Target, the JetD C-terminal domain-containing protein of the Wadjet system from Haemophilus (the sequence may be one domain of it): MLGAGYGWQALAEAKWLNQCEIYYWGNLDTHGFAILDRLRRHFPHTISFLMDEETLLNYPYFWSKESKPKIENLTLLTEDELQLYLALQYHQFGKNVRLEQEFIPFSVVKSAIEKMTNSKNQEKK
Starting binder, a 115-residue nanobody: EVQLVESGGGLVQAGESLRLSCAASGSVSNIVLMGWYRQPPGKQREGVAAILRNGRLLYAESVKGRFAISKANAKNTVYLQMNSLRPEDTAVYYCKVETRTAGYWGQGTQVTVSS

Computed backbone of the complex, before any changes:
């Protein structure tokens, strides 16, 4: 699912989504993680992809600045997601660094999705 | 609930050093981060340095090489050694402790660096 924070509230009321696998791909910035945290309040099984430190570091040429970064405590991130959120908050990579999702090549996105679905199928077998 | 006690601020000349400390007490299990923010005059709070529970250290780019964060594990106490202080380091420094469920702020300690 792609989108701004408040637009997903109508989707959060759709109970049929509890029966689907949910993958989230947002901007690599503090707002993107805050949206993931809110999404997980309604769909705890949500899995982020391409929102990790490796992805951020692979595309430094496309980094830009996030206005008004979030400083709130996020409680529903995984350990790796939380570490990156904190690294962004503390300007580990520079002040207000962000990577917008649109700069990640589509072939990389497609490959990431395929790997997640194949892994899930193997675990069930 | 967590209570924070900060100390170590003051007035110093540019190029000098200060050491801040912050002791956490109360419900200190599940701490995932101990660290420091600062609020310069007329500006928003900004992250300065933190130590995560896995030992990872975070530093704002503006303080790398000058500030060092460390932790006394047995006391749940974090220290910020601030060397080579500059006038732009002048701010109220806030201890920040985060658990998996909540964030806690100290009351702040003033650091003033004169030229």
């Amino acid at each position: 699912m792609l989108g701004a924070g408040y637009g997903w509230q109508a989707l959060a009321e759709a109970k049929w989504l509890n029966q689907c696998e949910i993958y989230y791909w947002g901007n690599l910035d503090t707002h993107g993680f805050a949206i993931l945290d809110r999404l997980r309040r309604h769909f705890p099984h949500t899995i982020s992809f391409l929102m990790d430190e490796e992805t951020l570091l692979n595309y430094p040429y496309f980094w830009s600045k996030e206005s008004k970064p979030k400083i709130e405590n996020l409680t529903l991130l995984t350990e790796d997601e939380l570490q990156l959120y904190l690294a962004l908050q503390y300007h580990q990579f520079g002040k207000n660094v962000r990577l917008e999702q649109e700069f990640i090549p589509f072939s990389v996105v497609k490959s990431a999705i395929e790997k997640m679905t194949n892994s899930k199928n193997q675990e069930k077998k | 609930e967590v209570q924070l006690v900060e100390s170590g601020g003051g007035l110093v000349q540019a190029g000098e050093s200060l050491r801040l400390s912050c002791a956490a007490s109360g419900s200190v299990s599940n701490i995932v981060l101990m660290g420091w923010y600062r609020q310069p005059p007329g500006k928003q709070r900004e992250g300065v340095a933190a130590i995560l529970r896995n030992g990872r250290l975070l530093y704002a780019e503006s303080v790398k090489g000058r500030f060092a964060i460390s932790k006394a594990n047995a006391k749940n106490t974090v220290y910020l050694q601030m060397n080579s202080l500059r006038p732009e380091d002048t701010a109220v420094y806030y201890c920040k402790v985060e658990t998996r469920t909540a964030g806690y702020w100290g009351q702040g300690t003033q650091v003033t660096v004169s030229s």

Wadjet is a bacterial defense system that acts against plasmids. Every structure and every binding outcome described here is a computational prediction, not an experimental measurement. Residues are numbered straight along each chain, not by an antibody scheme.

The modelled site on the target is a helical stretch from Glu79 to Tyr90, with Glu53 on another helix and loops around Ile71 to Thr75 and His91 to Lys95. In the starting model, the binder's Leu33, Tyr37, Ala50 and Leu58 all lay against the target's Tyr90. Leu52 rested on the target's Gln83 and Leu86, while the binder's Arg53 and Arg56 formed salt bridges with the target's Glu79 and Glu53. Ala60 of the binder paired backbone to backbone with Tyr90.

The first variant was p.Ala50Leu, in CDR2. The calculation disfavored this replacement, so the start remained the best design so far. Ala50 had sat directly against the target's Tyr90; with leucine, the model gave no reliable placement of the binder. The larger side chain may have been too bulky for this spot.

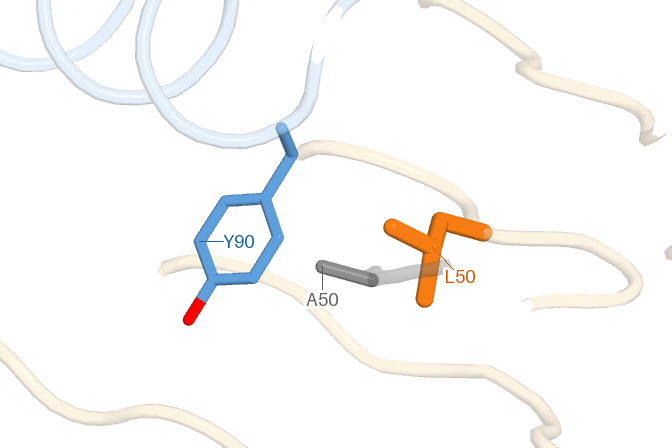
p.Ala50Leu in close-up, with the old side chain gray, the new one orange and the target's Tyr90 blue. Only one of the repeated predictions is pictured each time, with dashes for its possible hydrogen bonds; the discussion ignores those that don't recur across predictions.

Next came p.Gly35Ser, in CDR1. It was predicted to be harmful and was not kept. Gly35 had only a slight contact with the target's Tyr90, and the serine variant had no dependable modelled pose. A likely reason is that even a small added side chain is unwelcome here.

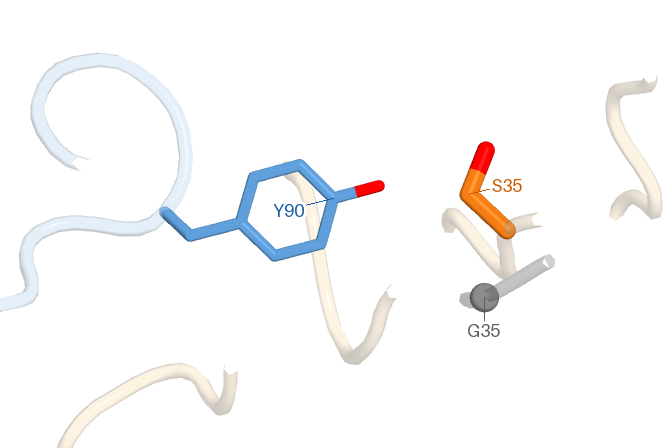
p.Gly35Ser in close-up, with the target's Tyr90.

p.Leu58Tyr, in CDR2, followed. Predicted affinity decreased, and the starting design still led. Leu58 had been nestled against the target's Leu86, Ala87 and Tyr90, but the contacts of the new tyrosine could not be read with confidence. Its extra size and polar hydroxyl may suit this largely greasy patch poorly.

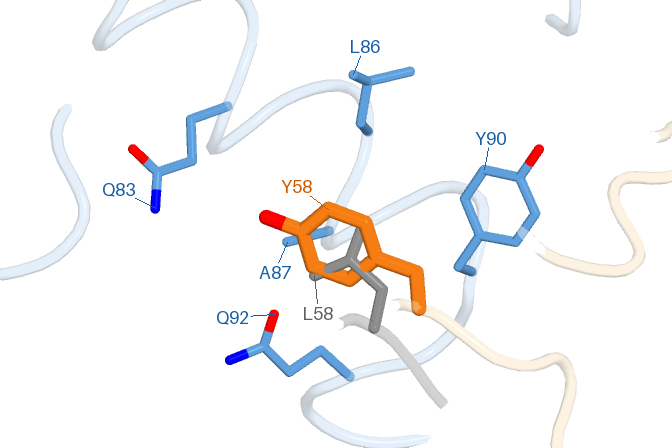
p.Leu58Tyr in close-up, with the target's Gln83, Leu86, Ala87, Tyr90 and Gln92.

The next replacement was p.Asn54Val, also in CDR2. The calculation favored it, and it was carried forward into the best design so far. Asn54 had lightly touched the target's Gln83; Val54 touched both Glu79 and Gln83, still only lightly. Such faint contacts do not really explain the gain.

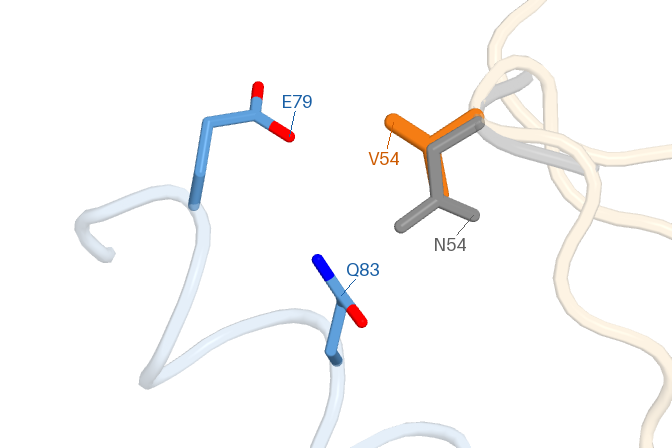
p.Asn54Val in close-up, with the target's Glu79 and Gln83.

Position 58 was then revisited with p.Leu58Val. The modelled interface deteriorated badly, and Leu58 stayed. Leucine had covered the target's Leu86, Ala87 and Tyr90; the valine variant had no trustworthy pose. Valine is just as greasy but smaller, so it may fill the space less well. Taken with the tyrosine result, this suggests that size matters here as well as greasiness.

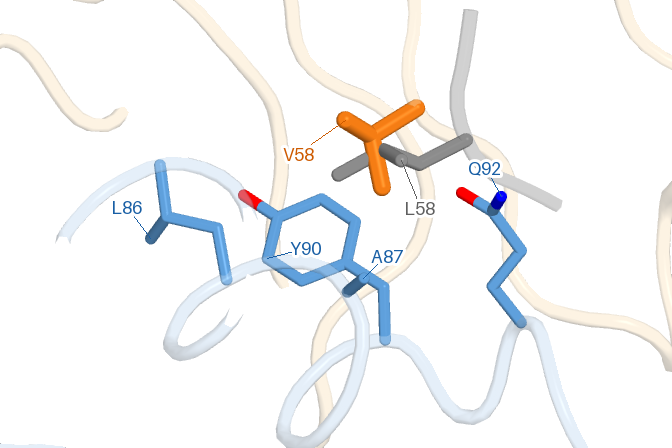
p.Leu58Val in close-up, with the target's Leu86, Ala87, Tyr90 and Gln92.

p.Leu52Phe, in CDR2, was the following variant. It was predicted to be harmless, with no real change, and was not adopted. Both side chains rested on the target's Gln83 and Leu86, and the binder's Glu98 also came up against Leu86. Two greasy side chains covering the same residues could plausibly be interchangeable.

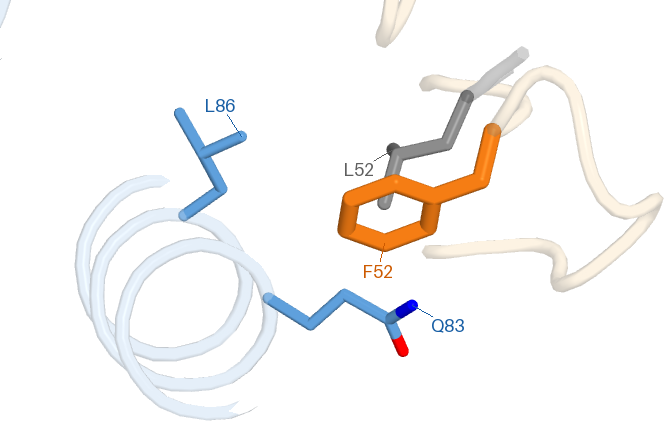
p.Leu52Phe in close-up, with the target's Gln83 and Leu86.

At position 35, the next replacement was p.Gly35Trp. The calculation disfavored it strongly, and the glycine was retained. Gly35 had just grazed the target's Tyr90, and the tryptophan variant lacked a reliable pose. Serine had failed in the same way with a smaller penalty, which fits the inference that there is little room here.

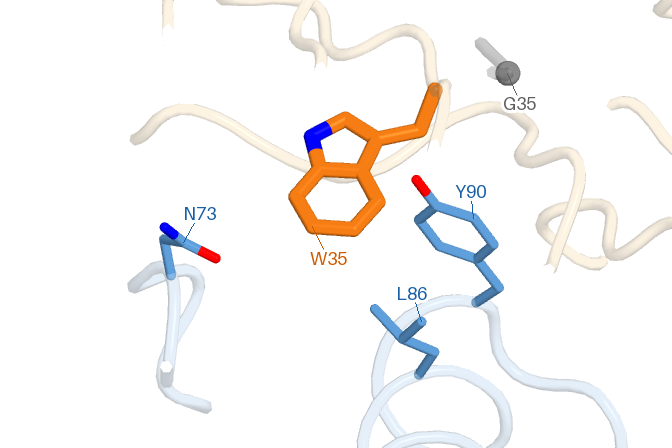
p.Gly35Trp in close-up, with the target's Asn73, Leu86 and Tyr90.

p.Arg56Asn, in CDR2, came next. It was predicted to be very harmful, so Arg56 remained. The arginine had made a salt bridge with the target's Glu53 and a hydrogen bond to Gln83. Asparagine is polar but uncharged, so it cannot replace the salt bridge, which probably accounts for at least part of the loss. The variant's own pose was too uncertain to interpret.

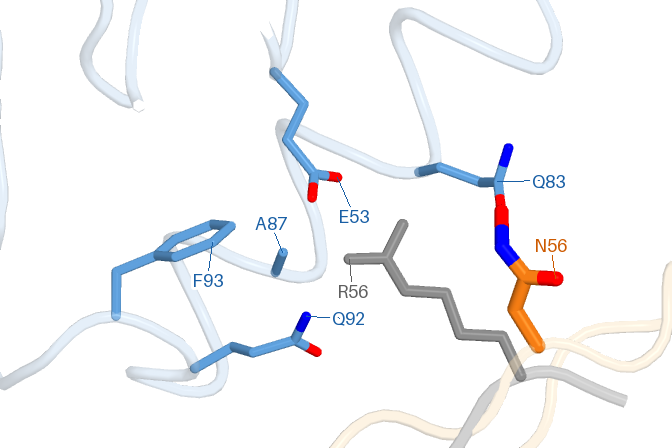
p.Arg56Asn in close-up, with the target's Glu53, Gln83, Ala87, Gln92 and Phe93.

The next variant was p.Tyr59Gln, at the end of CDR2. Predicted affinity increased by a large margin, and Gln59 joined Val54 in the best design so far. Yet the contacts looked the same before and after: both side chains only skimmed the target's Tyr90, His91 and Gln92. The model therefore offers no clear reason for the improvement.

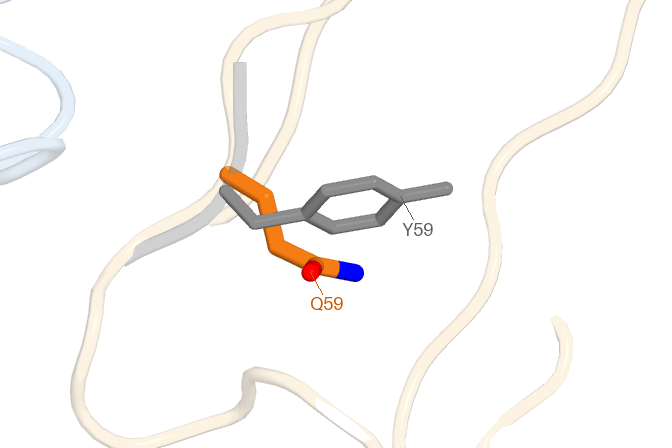
p.Tyr59Gln in close-up, with no target residue close enough to be drawn.

p.Thr101Arg, in CDR3, was then modelled. Predicted affinity was essentially unchanged, and Thr101 was kept. Threonine and arginine alike made only a glancing contact with the target's Thr75. The added positive charge found no acidic partner, which may be why it brought nothing.

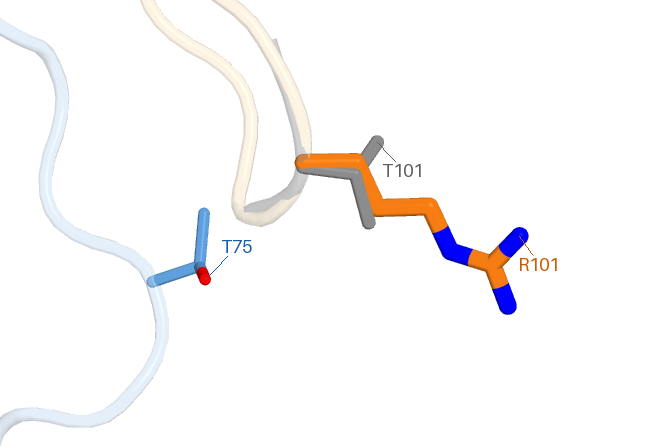
p.Thr101Arg in close-up, with the target's Thr75.

Position 50 returned with p.Ala50Gly. The modelled interface improved, and Gly50 was carried forward with Val54 and Gln59. The direct contact with the target's Tyr90 shrank to a light touch, but the surroundings shifted: the binder's Tyr37 left Ile71 and gained packing and a hydrogen bond with the target's Gln89, while Arg45 settled on Ile71. Leu52 lost its contact with Leu86. With leucine disfavored earlier, the likeliest reading is that a smaller residue at 50 lets its neighbors sit better.

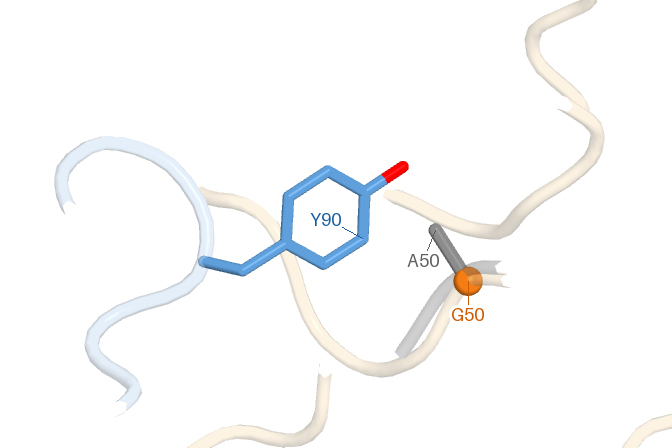
p.Ala50Gly in close-up, with the target's Tyr90.

p.Thr101Arg was tried again on this updated design. Once more it was predicted to be harmless but no better, and threonine stayed. Both residues brushed the target's Asn73 and Thr75 without a firm interaction, so the earlier reading still holds: the charge has nothing obvious to pair with.

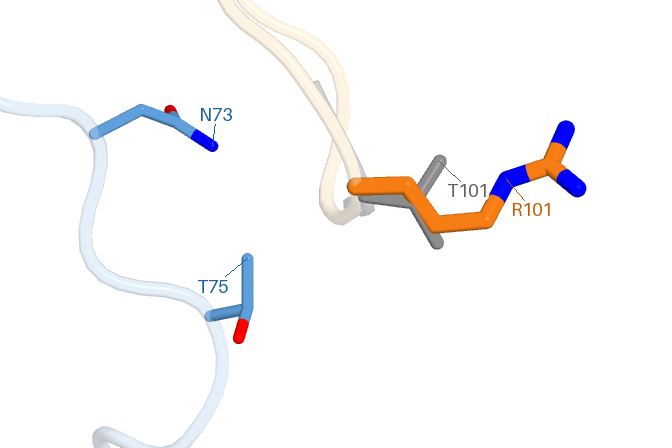
p.Thr101Arg in close-up on the updated design, with the target's Asn73 and Thr75.

The next replacement was p.Arg56Ile. The calculation disfavored it heavily, and Arg56 was kept. Arginine had bridged to the target's Glu53 and hydrogen-bonded to Gln83 and Gln92; isoleucine merely rested on Gln83. The neighboring Leu57 also lost its backbone hydrogen bond to Gln92. As with asparagine, the missing positive charge is the probable problem, since a greasy side chain cannot answer an acidic one.

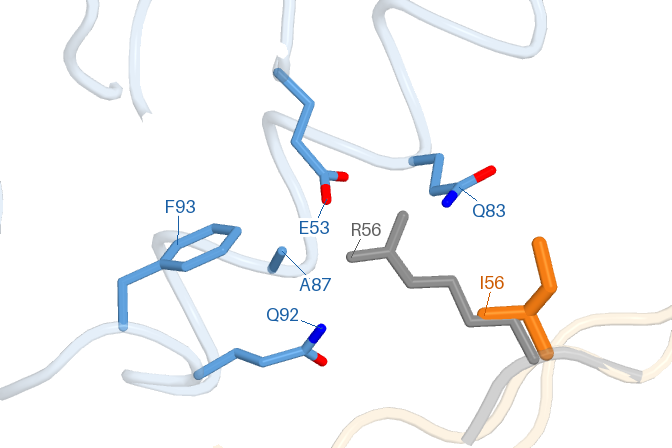
p.Arg56Ile in close-up, with the target's Glu53, Gln83, Ala87, Gln92 and Phe93.

p.Gly103Lys, in CDR3, came after that. Predicted affinity decreased sharply, and the glycine remained. This happened despite new contacts: Lys103 hydrogen-bonded to the backbone of the target's Ile71 and lay against Asn73, and the binder's Arg100 reached the backbone of Thr75 and Leu77. In exchange, Tyr37 lost both its packing and its hydrogen bond with Gln89. Perhaps the long side chain disturbed the fit at a cost its own bonds did not repay.

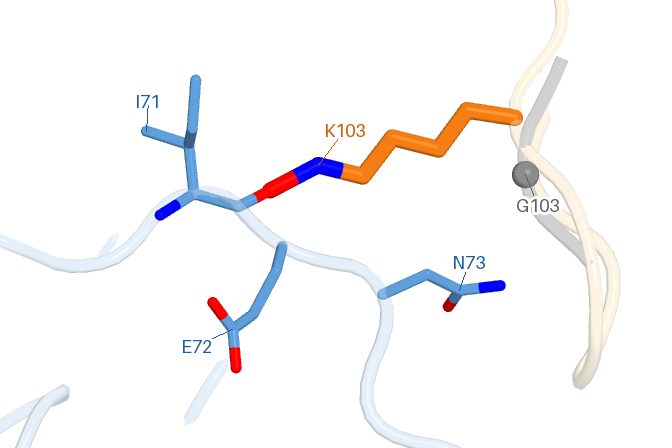
p.Gly103Lys in close-up, with the target's Ile71, Glu72 and Asn73.

p.Leu52Phe was then repeated on the newer design. Predicted affinity again stayed about level, and Leu52 was retained. Phenylalanine covered the target's Leu86 as well as Gln83, and Glu98 and Arg100 of the binder picked up contacts. Against that, Leu33 left Leu86, Tyr37 stopped packing on Gln89, and Arg56 lost its hydrogen bond to Gln92. Gains and losses may simply have offset each other.

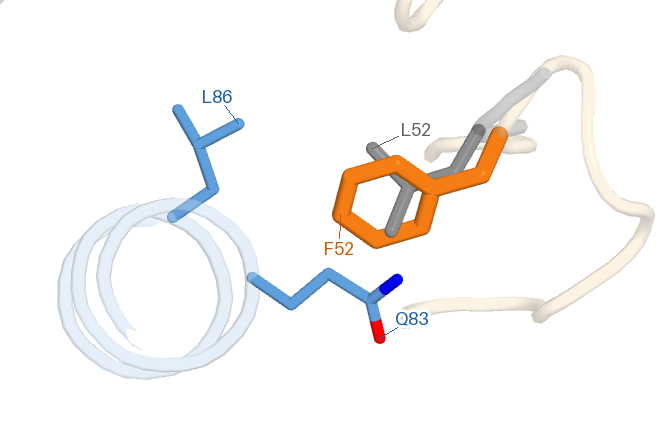
p.Leu52Phe in close-up on the newer design, with the target's Gln83 and Leu86.

p.Val54Asn put the original residue back at position 54. It was predicted to make little difference, and Val54 stayed. Asparagine touched only the target's Gln83, whereas valine had also grazed Glu79; elsewhere, Glu98 and Arg100 gained contacts. The advantage valine showed earlier was thus not evident in this background, and the light contacts do not say why.

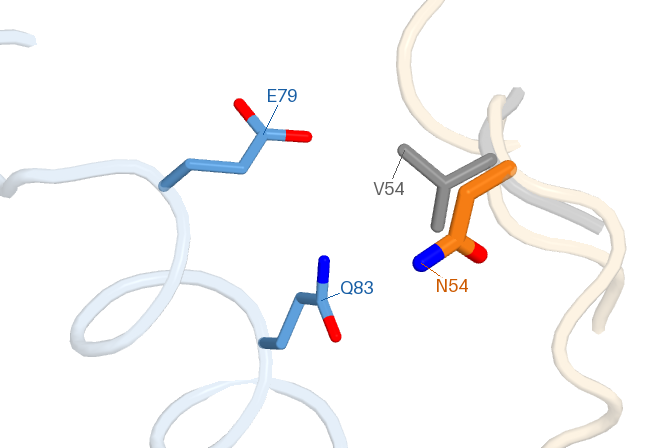
p.Val54Asn in close-up, with the target's Glu79 and Gln83.

p.Glu98Asp, in CDR3, followed. The calculation found it neutral, so Glu98 was left in place. Both acids lightly touched the target's Asn73 and Leu86. The replacement keeps the negative charge and shortens the side chain, and neither residue had a strong contact to lose.

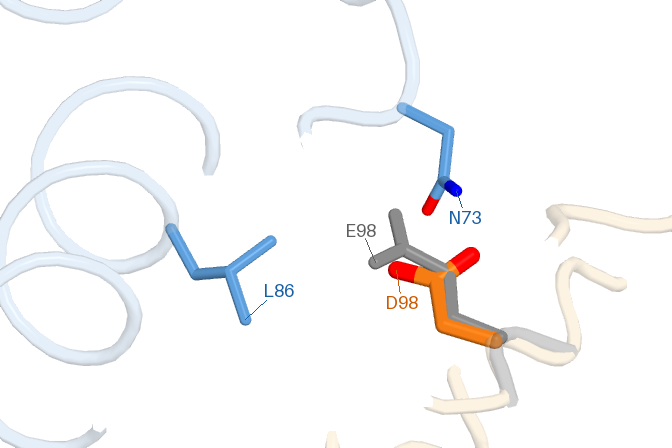
p.Glu98Asp in close-up, with the target's Asn73 and Leu86.

p.Glu98Ala removed that charge altogether. This too was predicted to be harmless, without a gain, and it was not adopted. Alanine kept a faint contact with the target's Asn73 but not with Leu86, while Arg100 hydrogen-bonded to the backbone of Leu77. The acid apparently had no essential partner here.

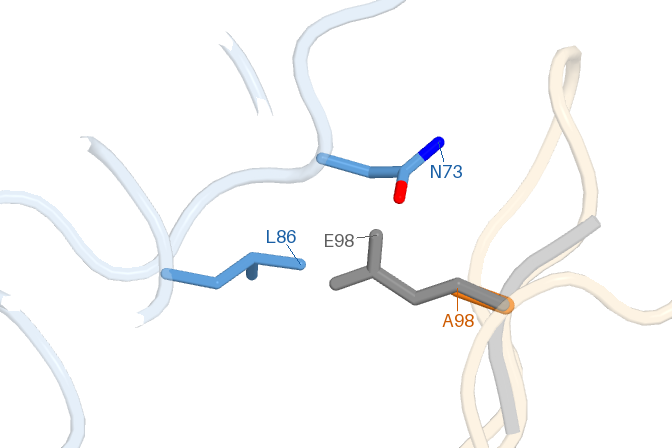
p.Glu98Ala in close-up, with the target's Asn73 and Leu86.

The overall best design therefore carries p.Asn54Val, p.Tyr59Gln and p.Ala50Gly, and it is predicted to bind far better than the start: EVQLVESGGGLVQAGESLRLSCAASGSVSNIVLMGWYRQPPGKQREGVAGILRVGRLLQAESVKGRFAISKANAKNTVYLQMNSLRPEDTAVYYCKVETRTAGYWGQGTQVTVSS

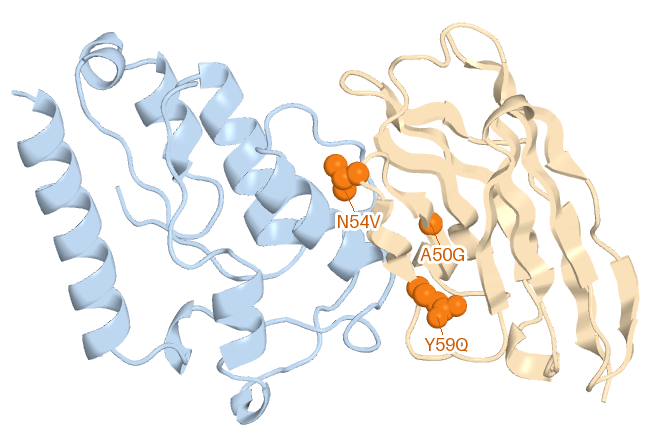
The whole final complex, with the target pale blue, the binder pale orange and the side chains that differ from the start shown as orange spheres.

For this target, the predictions favor a binder built around the helix ending at Tyr90. Keep a positive charge at position 56 to meet the target's Glu53; neither a neutral polar nor a greasy residue was an adequate substitute. Keep leucine at 58 against Leu86, Ala87 and Tyr90, since both valine and tyrosine were disfavored. At 52, leucine and phenylalanine did equally well against Gln83; nothing polar was tried there.

Small residues are favored at 35 and 50, so avoid adding bulk there. Glycine also looks best left alone at 103, where lysine was costly even though it brought new hydrogen bonds. Glutamine at 59 is strongly favored over tyrosine, though for no visible reason, and valine at 54 is a less certain preference. Positions 98 and 101 tolerated every change tried, so they look like poor places to seek large gains.

The framework seems to matter too: in the final model, Tyr37 meets Gln89 and Tyr90, Arg45 and Trp105 cover Ile71, and the backbones of Gly47, Ala60 and Glu61 pair with those of Gln89, Tyr90 and His91. Those positions were never varied, so their importance is inferred from contacts alone. The binder's Lys43 also sits near the target's Lys95, a like-charge pairing that may be worth avoiding, though that remains untested.